Nanobody recognition of a DUF3052 domain-containing protein

The starting design is a nanobody (VHH) that sits against helices and a neighbouring loop of its target, a DUF3052 domain-containing protein from the Terrabacteria group.

Target sequence: MADAWKKLMLHKAKRPLALNVPGGDYEKLLGSLPEGSVVETEPTGENGAYDFVHLFVTSVAELEEKGPLALAAIQHDGVLWFSYPKKTSKIKTDINRDAGWKIVRAAGYEAVTQVAIDETWSALRFRPASAIPTLTRSFTND

Starting design: QVQLQESGGGLVQPGGSLRLSCAASGTTSSLSFMGWYRQAPGKERELVASIFGESATHYAESVEGRFTISRDNVKNTLYLQMNSLKPEDTAMYYCRDLVRRSWGQGTQVTVSS

Folding the sequences together gives this model.
């Protein structure tokens, strides 16, 4: 697998947080971490303390339960990933790239990028809608 | 430490209304990421409504259009306005600080004819 942490932009994070990690070991899940990286797994009680947050969920119900913590923990326009089971995994889920994200969109976020982590997990990056350029098509007129 | 105290529950007929309150005290200075959850007998606790940051809200599908979450930062109080109540809304209702993962003690809502 190409370095999963590069796809996730983990090497750029100053204070990364990984939540609800399958098997409890983020480095093992990704295969490796950037040199010198320390990934927290227990959030502080401070809003916006992390410039990188990655939450793993298997259902909309779990996203509704745990998603608010991830949304509170991420700084404005920090790197925010939600991972869910791939269609080809054995894990039953009501989440896919296009469905299940009502609570995240309600918080003012929109999906911008999807990457594969491994055979089981996809990751979907969200950004605040206000941070997504609305005039990008105007600049790319050709 | 944040301390959360719910109130406003009670017995109400179907179609009635209640307003729940959650008074927050202790070290919290903001109600920026708060939620209401409920637990019916024999069921798991489930999200009812959340409020995020300045004014973003989310509602469970079963209560959308009937319930309204709000807060008063001067009074340090979170509210849940519950209209058009149904028997299936019967549950213990809990206030939660989503960042600190703190729970209140709960207030009972019973909807019966």
């Amino acid at each position: 697998m190409a370095d999963a942490w590069k796809k996730l932009m983990l090497h750029k994070a100053k204070r990364p947080l990984a939540l609800n990690v399958p098997g409890g070991d983020y480095e093992k899940l990704l295969g490796s971490l950037p040199e010198g990286s320390v990934v927290e797994t227990e959030p502080t009680g401070e809003n916006g303390a992390y410039d990188f947050v990655h939450l793993f969920v298997t259902s909309v119900a779990e996203l509704e339960e745990k998603g608010p913590l991830a949304l509170a923990a991420i700084q404005h326009d920090g790197v925010l990933w939600f991972s869910y089971p791939k269609k080809t995994s054995k894990i039953k889920t009501d989440i896919n790239r296009d469905a299940g994200w009502k609570i995240v969109r309600a918080a003012g976020y929109e999906a911008v990028t999807q990457v594969a982590i491994d055979e089981t997990w996809s990751a979907l990056r969200f950004r605040p809608a206000s941070a997504i350029p609305t005039l990008t098509r105007s600049f790319t007129n050709d | 430490q944040v301390q959360l105290q719910e109130s406003g529950g009670g017995l109400v007929q179907p179609g009635g209304s209640l307003r729940l309150s959650c008074a927050a005290s202790g070290t919290t200075s903001s109600l920026s990421f708060m939620g209401w959850y409920r637990q019916a007998p024999g069921k798991e606790r489930e999200l009812v409504a959340s409020i995020f940051g300045e004014s973003a809200t989310h509602y469970a599908e079963s209560v959308e259009g009937r319930f309204t979450i709000s807060r008063d930062n001067v009074k340090n109080t979170l509210y849940l306005q519950m209209n058009s109540l149904k028997p299936e809304d019967t549950a213990m209702y809990y206030c939660r600080d989503l960042v600190r993962r703190s729970w209140g003690q709960g207030t009972q809502v019973t909807v019966s004819s």

Numbering is sequential along each chain and follows no antibody scheme. The binder's Phe33 (CDR1), Phe52 and Ala56 (CDR2) and Leu98 (CDR3) cover a nonpolar helical patch formed by target Pro68, Leu71, Ala72, Ile103 and Ala107. At its polar rim, binder His58 and Leu47 meet target Glu64, while the binder's own Glu64 pairs with target Lys102. Binder Val99 rests on the target loop from Gly45 to Asn47.

All structures and all gains or losses in binding described here are computed, with no experiment to confirm them. Each round makes substitutions in the best design so far, called the template, and is compared with it.

Round 1. V99I enlarges a CDR3 valine that touches target Gly45, Glu46, Asn47 and Ala72. The variant ranks about level with the template, which is kept. Isoleucine retains these contacts except Asn47, suggesting that its extra carbon finds little to do along this loop.

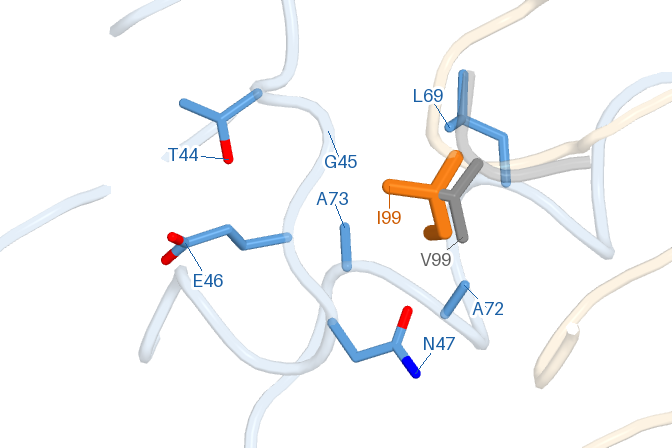
V99I beside target Gly45, Glu46, Asn47 and Ala72, with the old side chain gray, the new one orange and target residues blue. Only one of the repeated predictions is pictured each time, with dashes for its possible hydrogen bonds; some don't hold up in repeat predictions, and the text doesn't count them.

Round 2. F52L+A56V+T57V alters CDR2, where Phe52 lies against target Pro68, Ile103 and Ala107, Ala56 meets Ala107, and Thr57 grazes Ala106. The combination ranks lower and is set aside. No reliable pose emerges, so contacts cannot explain the loss, and no single substitution can be blamed.

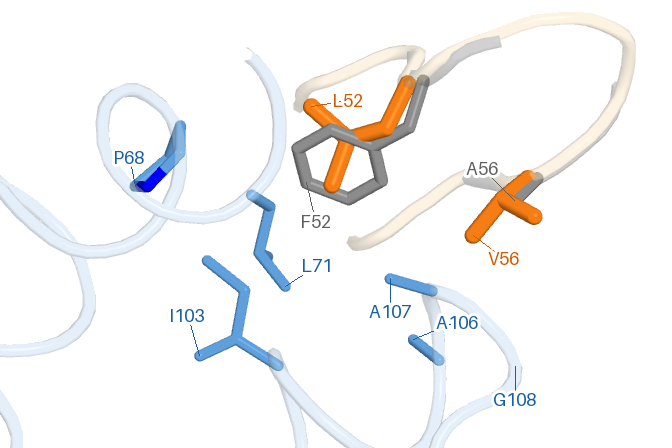
F52L and A56V laid onto the template's pose, near target Pro68, Ile103 and Ala107.

Round 3. H58Y replaces the CDR2 histidine that hydrogen-bonds to target Glu64 and leans on Lys102 and Ile103. This design ranks higher and becomes the template. Tyrosine preserves those interactions and adds packing against target Glu64 and Ala106. Its larger ring probably covers more of the helical surface while still offering the carboxylate a hydrogen-bond donor.

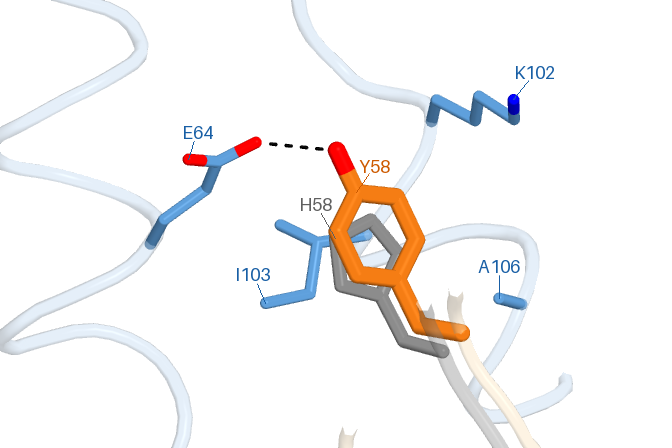
H58Y among target Glu64, Lys102, Ile103 and Ala106.

Round 4. F33V+A56W+L98W redistributes bulk across the binder's loops. Beforehand, Phe33 covers target Leu71 and Ala72, Ala56 touches Ala107, and Leu98 rests on Pro68. The rank is essentially unchanged, and the template stays. Val33 meets target Pro68 and Ala72, Trp56 spans Ala106 to Gly108, and Trp98 reaches Glu65, Pro68 and Leu69. The backbone of binder Leu31 also hydrogen-bonds to target Asn47. Gains from the tryptophans may offset the loss of the phenyl ring, but the effects cannot be separated.

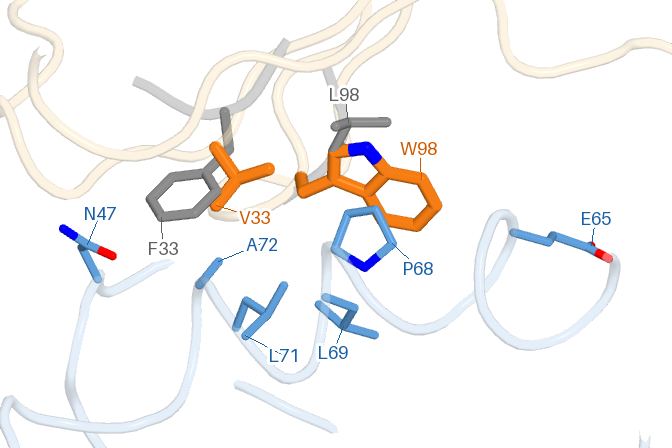
F33V and L98W near target Glu65, Pro68, Leu69, Leu71 and Ala72.

Round 5. F52L, now alone, replaces the ring lying on target Pro68, Ile103 and Ala107. The variant ranks far higher and is carried forward. Leu52 keeps Pro68 and Ala107, and binder Ser32 gains a hydrogen bond to target Asn47. A smaller, more flexible side chain may let neighbouring CDR1 settle against the target loop. The loss in round 2 therefore seems to reflect the accompanying valines or the absence of Tyr58.

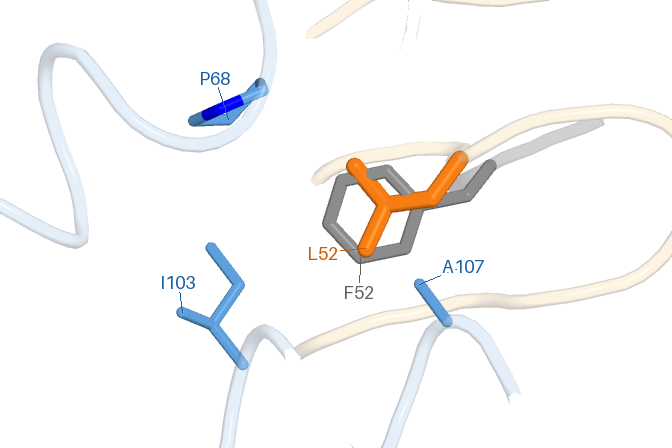
F52L against target Pro68, Ile103 and Ala107.

Round 6. Y58H restores histidine where tyrosine bonds to target Glu64 and contacts Lys102, Ile103 and Ala106. The reversal ranks far lower, so Tyr58 stays. Histidine still makes the hydrogen bond but packs only against Ile103, which suggests that much of tyrosine's advantage comes from the surface it covers.

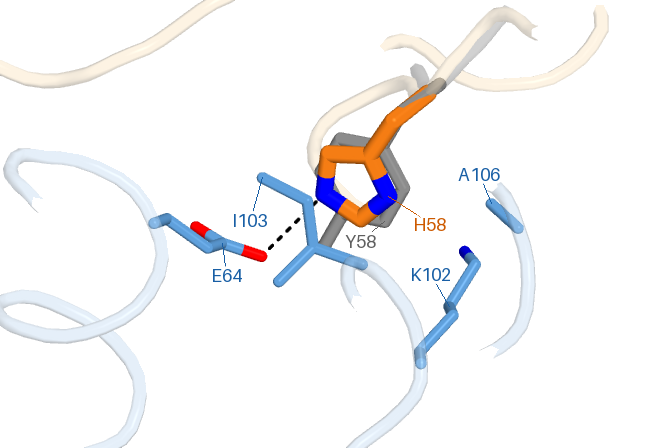
Y58H with target Glu64, Lys102, Ile103 and Ala106.

Round 7. F33H puts a polar ring in place of the CDR1 phenylalanine touching target Asn47, Leu71 and Ala72. It ranks far lower and is dropped. His33 hydrogen-bonds to Asn47 and keeps Ala72 but loses Leu71. Binder Tyr37 gains a hydrogen bond to the backbone of target Glu65, and binder Val99 touches Asn47. The new polar bonds apparently cannot repay the lost nonpolar packing, perhaps because their groups must first give up bonds to water.

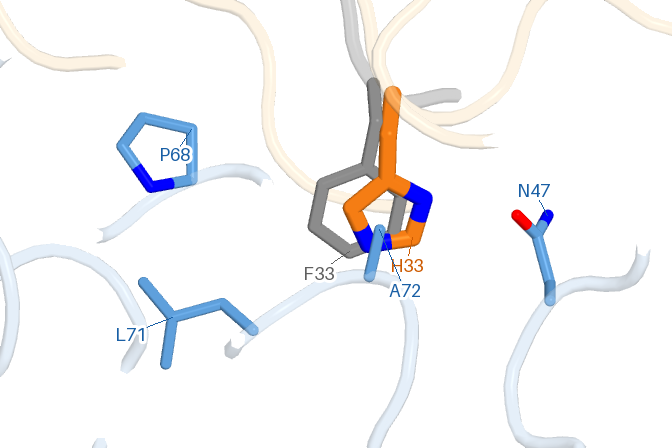
F33H beside target Asn47, Pro68, Leu71 and Ala72.

Round 8. L98G removes the CDR3 side chain resting on target Pro68. The result ranks far lower, and leucine is retained. The variant cannot be placed on the target with confidence. Glycine plausibly both uncovers the proline ring and loosens the binder's loop.

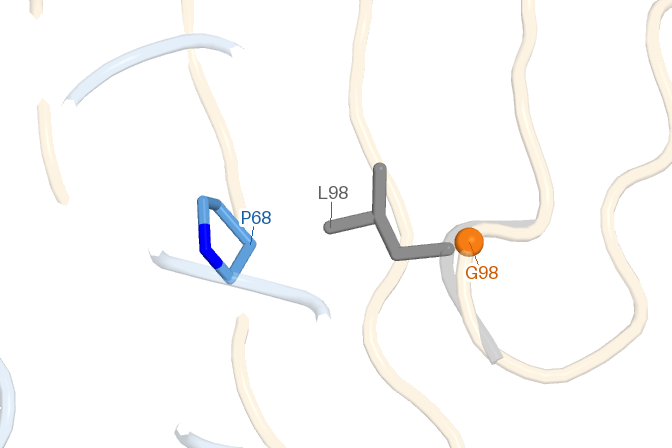
L98G laid onto the template's pose beside target Pro68.

Round 9. L52R+R100Y+R101L changes the leucine on target Pro68 and Ala107 along with CDR3 Arg100, which brushes target Gly45, and Arg101, which forms a salt bridge with Glu42. Ranking far lower, the variant is discarded. In a shifted pose, Arg52 lies on target Ala107 and bonds to its backbone, Tyr100 skims Asn47, and Leu101 meets Pro68 and Leu69. Binder Ser32 loses its bond to Asn47, and Phe33 leaves Asn47 and Ala72. A charge on the nonpolar patch may displace the binder, although the lost salt bridge could also matter.

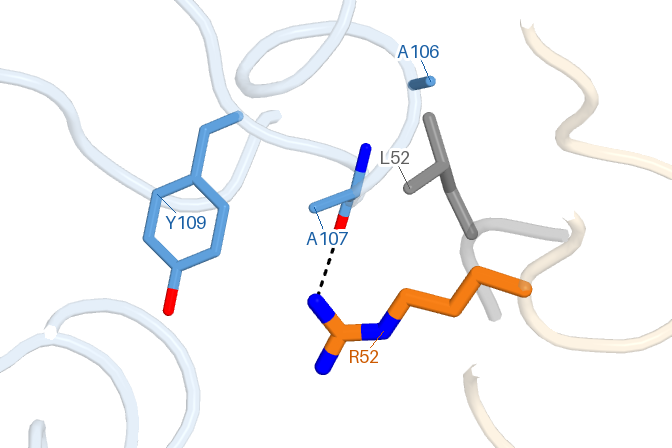
L52R near target Ala106, Ala107 and Tyr109, with the old binder laid onto the new pose.

Round 10. S29H changes a CDR1 serine that has no lasting contact with the target. The design ranks higher and takes over as template. His29 makes no steady contact either, but elsewhere binder Phe33 gains target Pro68, Leu52 gains Ile103, and Arg96 forms a salt bridge with Glu65. Phe33 lets go of target Asn47, and Val99 of Gly45. The benefit seems indirect, perhaps a change in loop shape that seats the binder more closely on the helices.

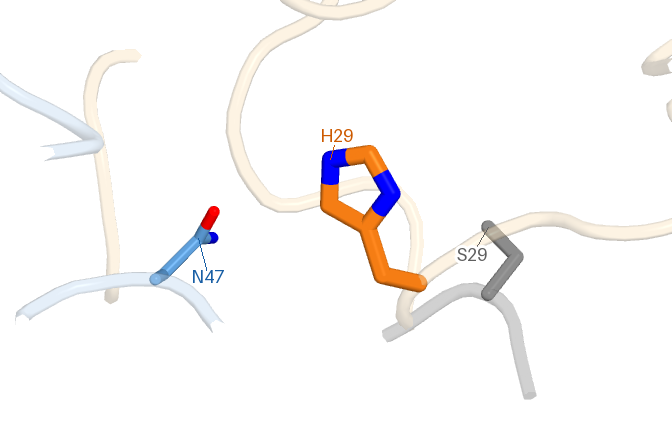
S29H with target Asn47.

Round 11. T28P replaces a CDR1 threonine that likewise lacks a steady target partner. The variant ranks lower and is not kept. Pro28 also stays off the target, while binder Phe33 loses target Pro68 and Arg101 picks up Leu69. Proline restricts the backbone, and may bend the loop in a way that disturbs Phe33.

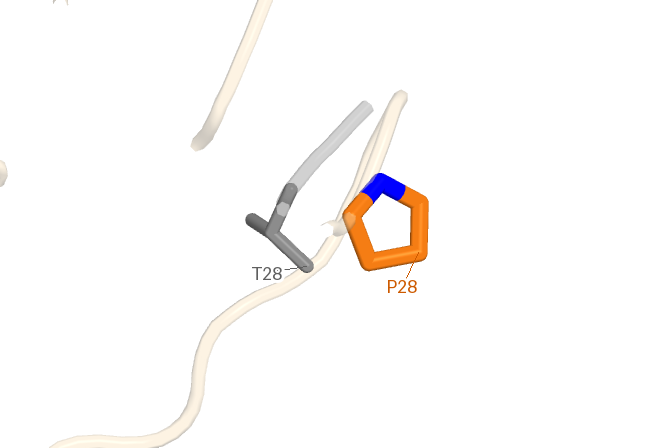
T28P with the old binder laid onto the new pose and no target residue near enough to draw.

Round 12. L52R+Y58M+R96V replaces the leucine on target Pro68, Ile103 and Ala107, the tyrosine spanning Glu64, Lys102, Ile103 and Ala106, and the arginine paired with Glu65. This set ranks far lower, leaving the template in place. There is no dependable pose to inspect. Adding a charge at the patch, removing a hydrogen-bonding ring and giving up a salt bridge could each contribute.

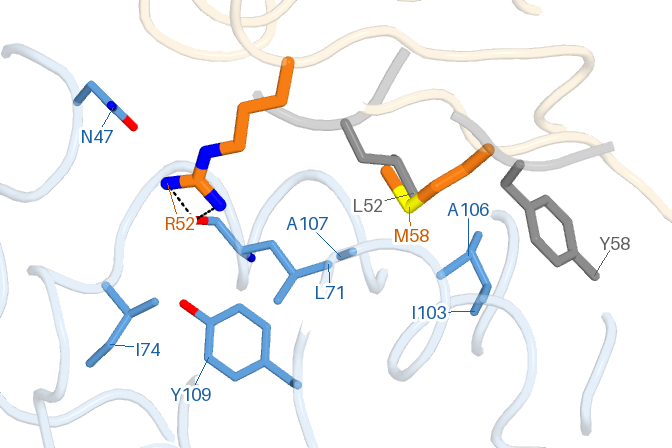
Y58M and L52R with target Leu71, Ile103, Ala106 and Ala107.

Round 13. Y58R exchanges the tyrosine between target Glu64 and Lys102, Ile103 and Ala106 for a flexible cation. The design ranks far lower and is rejected. Its placement on the target is uncertain. Arginine could in principle pair with Glu64, but it probably packs less well than the ring and may be repelled by Lys102.

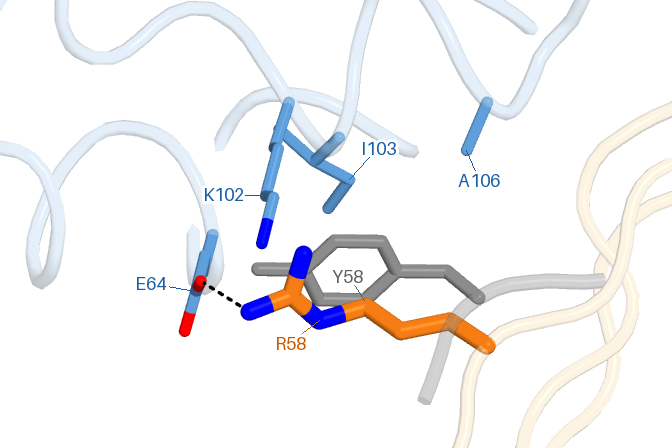
Y58R with target Glu64, Lys102, Ile103 and Ala106.

Round 14. F33I+Y58H+R101K alters the phenylalanine on target Pro68, Leu71 and Ala72, the tyrosine bonded to Glu64, and the arginine paired with Glu42. Together they rank far lower, and none is kept. The modelling settles on no convincing pose. Y58H was costly alone in round 6 and may account for much of the loss, leaving the effects of the other substitutions unknown.

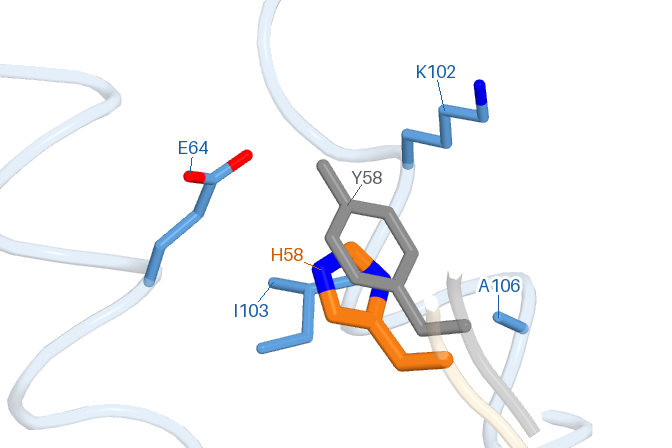
Y58H near target Glu64, Lys102, Ile103 and Ala106.

Round 15. H29K+S30D+A56G puts charges at two CDR1 positions without steady target contacts and removes the methyl group touching target Ala107. The variant ranks higher and becomes the template. Lys29 and Asp30 find no lasting target partner, and Gly56 only grazes Ala106 and Ala107. Binder Val99 regains target Gly45, while Arg101 loses its salt bridge to Glu42. These contacts do not explain the gain, and no single substitution can take the credit.

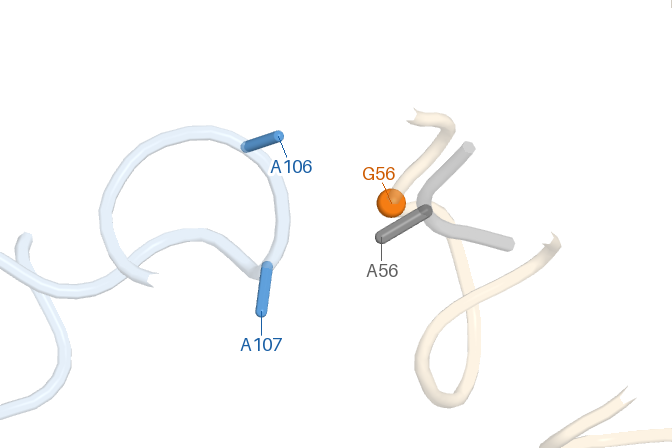
A56G beside target Ala106 and Ala107.

Round 16. L52F returns phenylalanine to the site where leucine touches target Pro68, Ile103 and Ala107. It ranks far lower, so Leu52 remains. The ring keeps those partners and adds Leu71, while binder Phe33 gains target Asn47 and Val99 gains Ala72. However, the salt bridge from binder Arg96 to target Glu65 disappears. Together with round 5, this suggests that the bulkier ring is accommodated at the expense of polar interactions elsewhere.

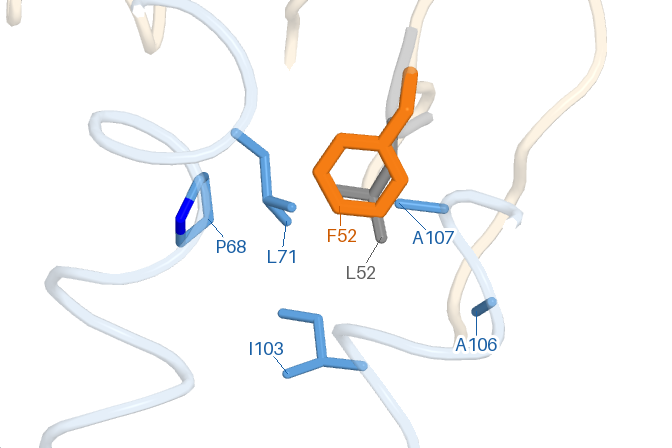
L52F among target Pro68, Leu71, Ile103, Ala106 and Ala107.

The best design overall comes from round 15. It carries S29K+S30D+F52L+A56G+H58Y, ranks far higher than the starting design, and has a confidently predicted interface.

Final design: QVQLQESGGGLVQPGGSLRLSCAASGTTKDLSFMGWYRQAPGKERELVASILGESGTYYAESVEGRFTISRDNVKNTLYLQMNSLKPEDTAMYYCRDLVRRSWGQGTQVTVSS

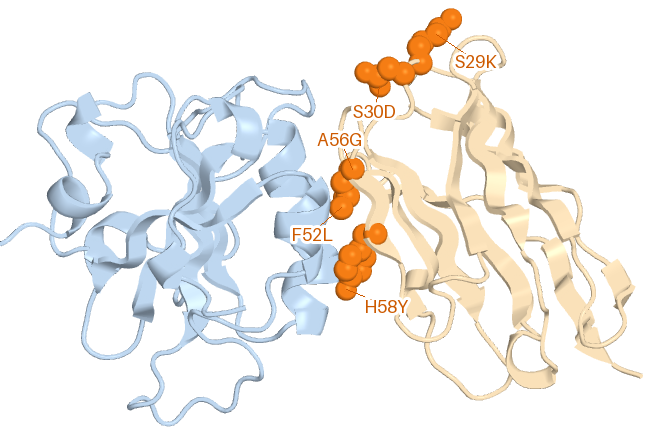
The whole final complex, with the target pale blue, the binder pale orange and the side chains that differ from the start as orange spheres.

Against this target, the predictions favor well-fitted nonpolar cover for the patch of Pro68, Leu71, Ala72, Ile103 and Ala107. The binder supplies it with a phenyl ring at position 33 and leucines at 52 and 98. At position 58 they favor tyrosine, which combines a hydrogen bond to target Glu64 with packing on Lys102, Ile103 and Ala106. Around this core in the final model, binder Ser32 bonds to target Asn47, Arg96 and Arg101 both pair with target Glu65, and Leu47 and Val99 rest on target Glu64 and Gly45 respectively. CDR1 positions outside the interface also appear to matter, probably through loop shape.

The predictions disfavor phenylalanine at binder position 52, histidine at 33, histidine or arginine at 58, glycine at 98 and proline at 28. Arginine at 52 is also suspect, though it appears only alongside other substitutions. Extra bulk or added hydrogen bonds do not reliably improve predicted binding, and are best avoided where they disturb the nonpolar core or the polar interactions at its rim.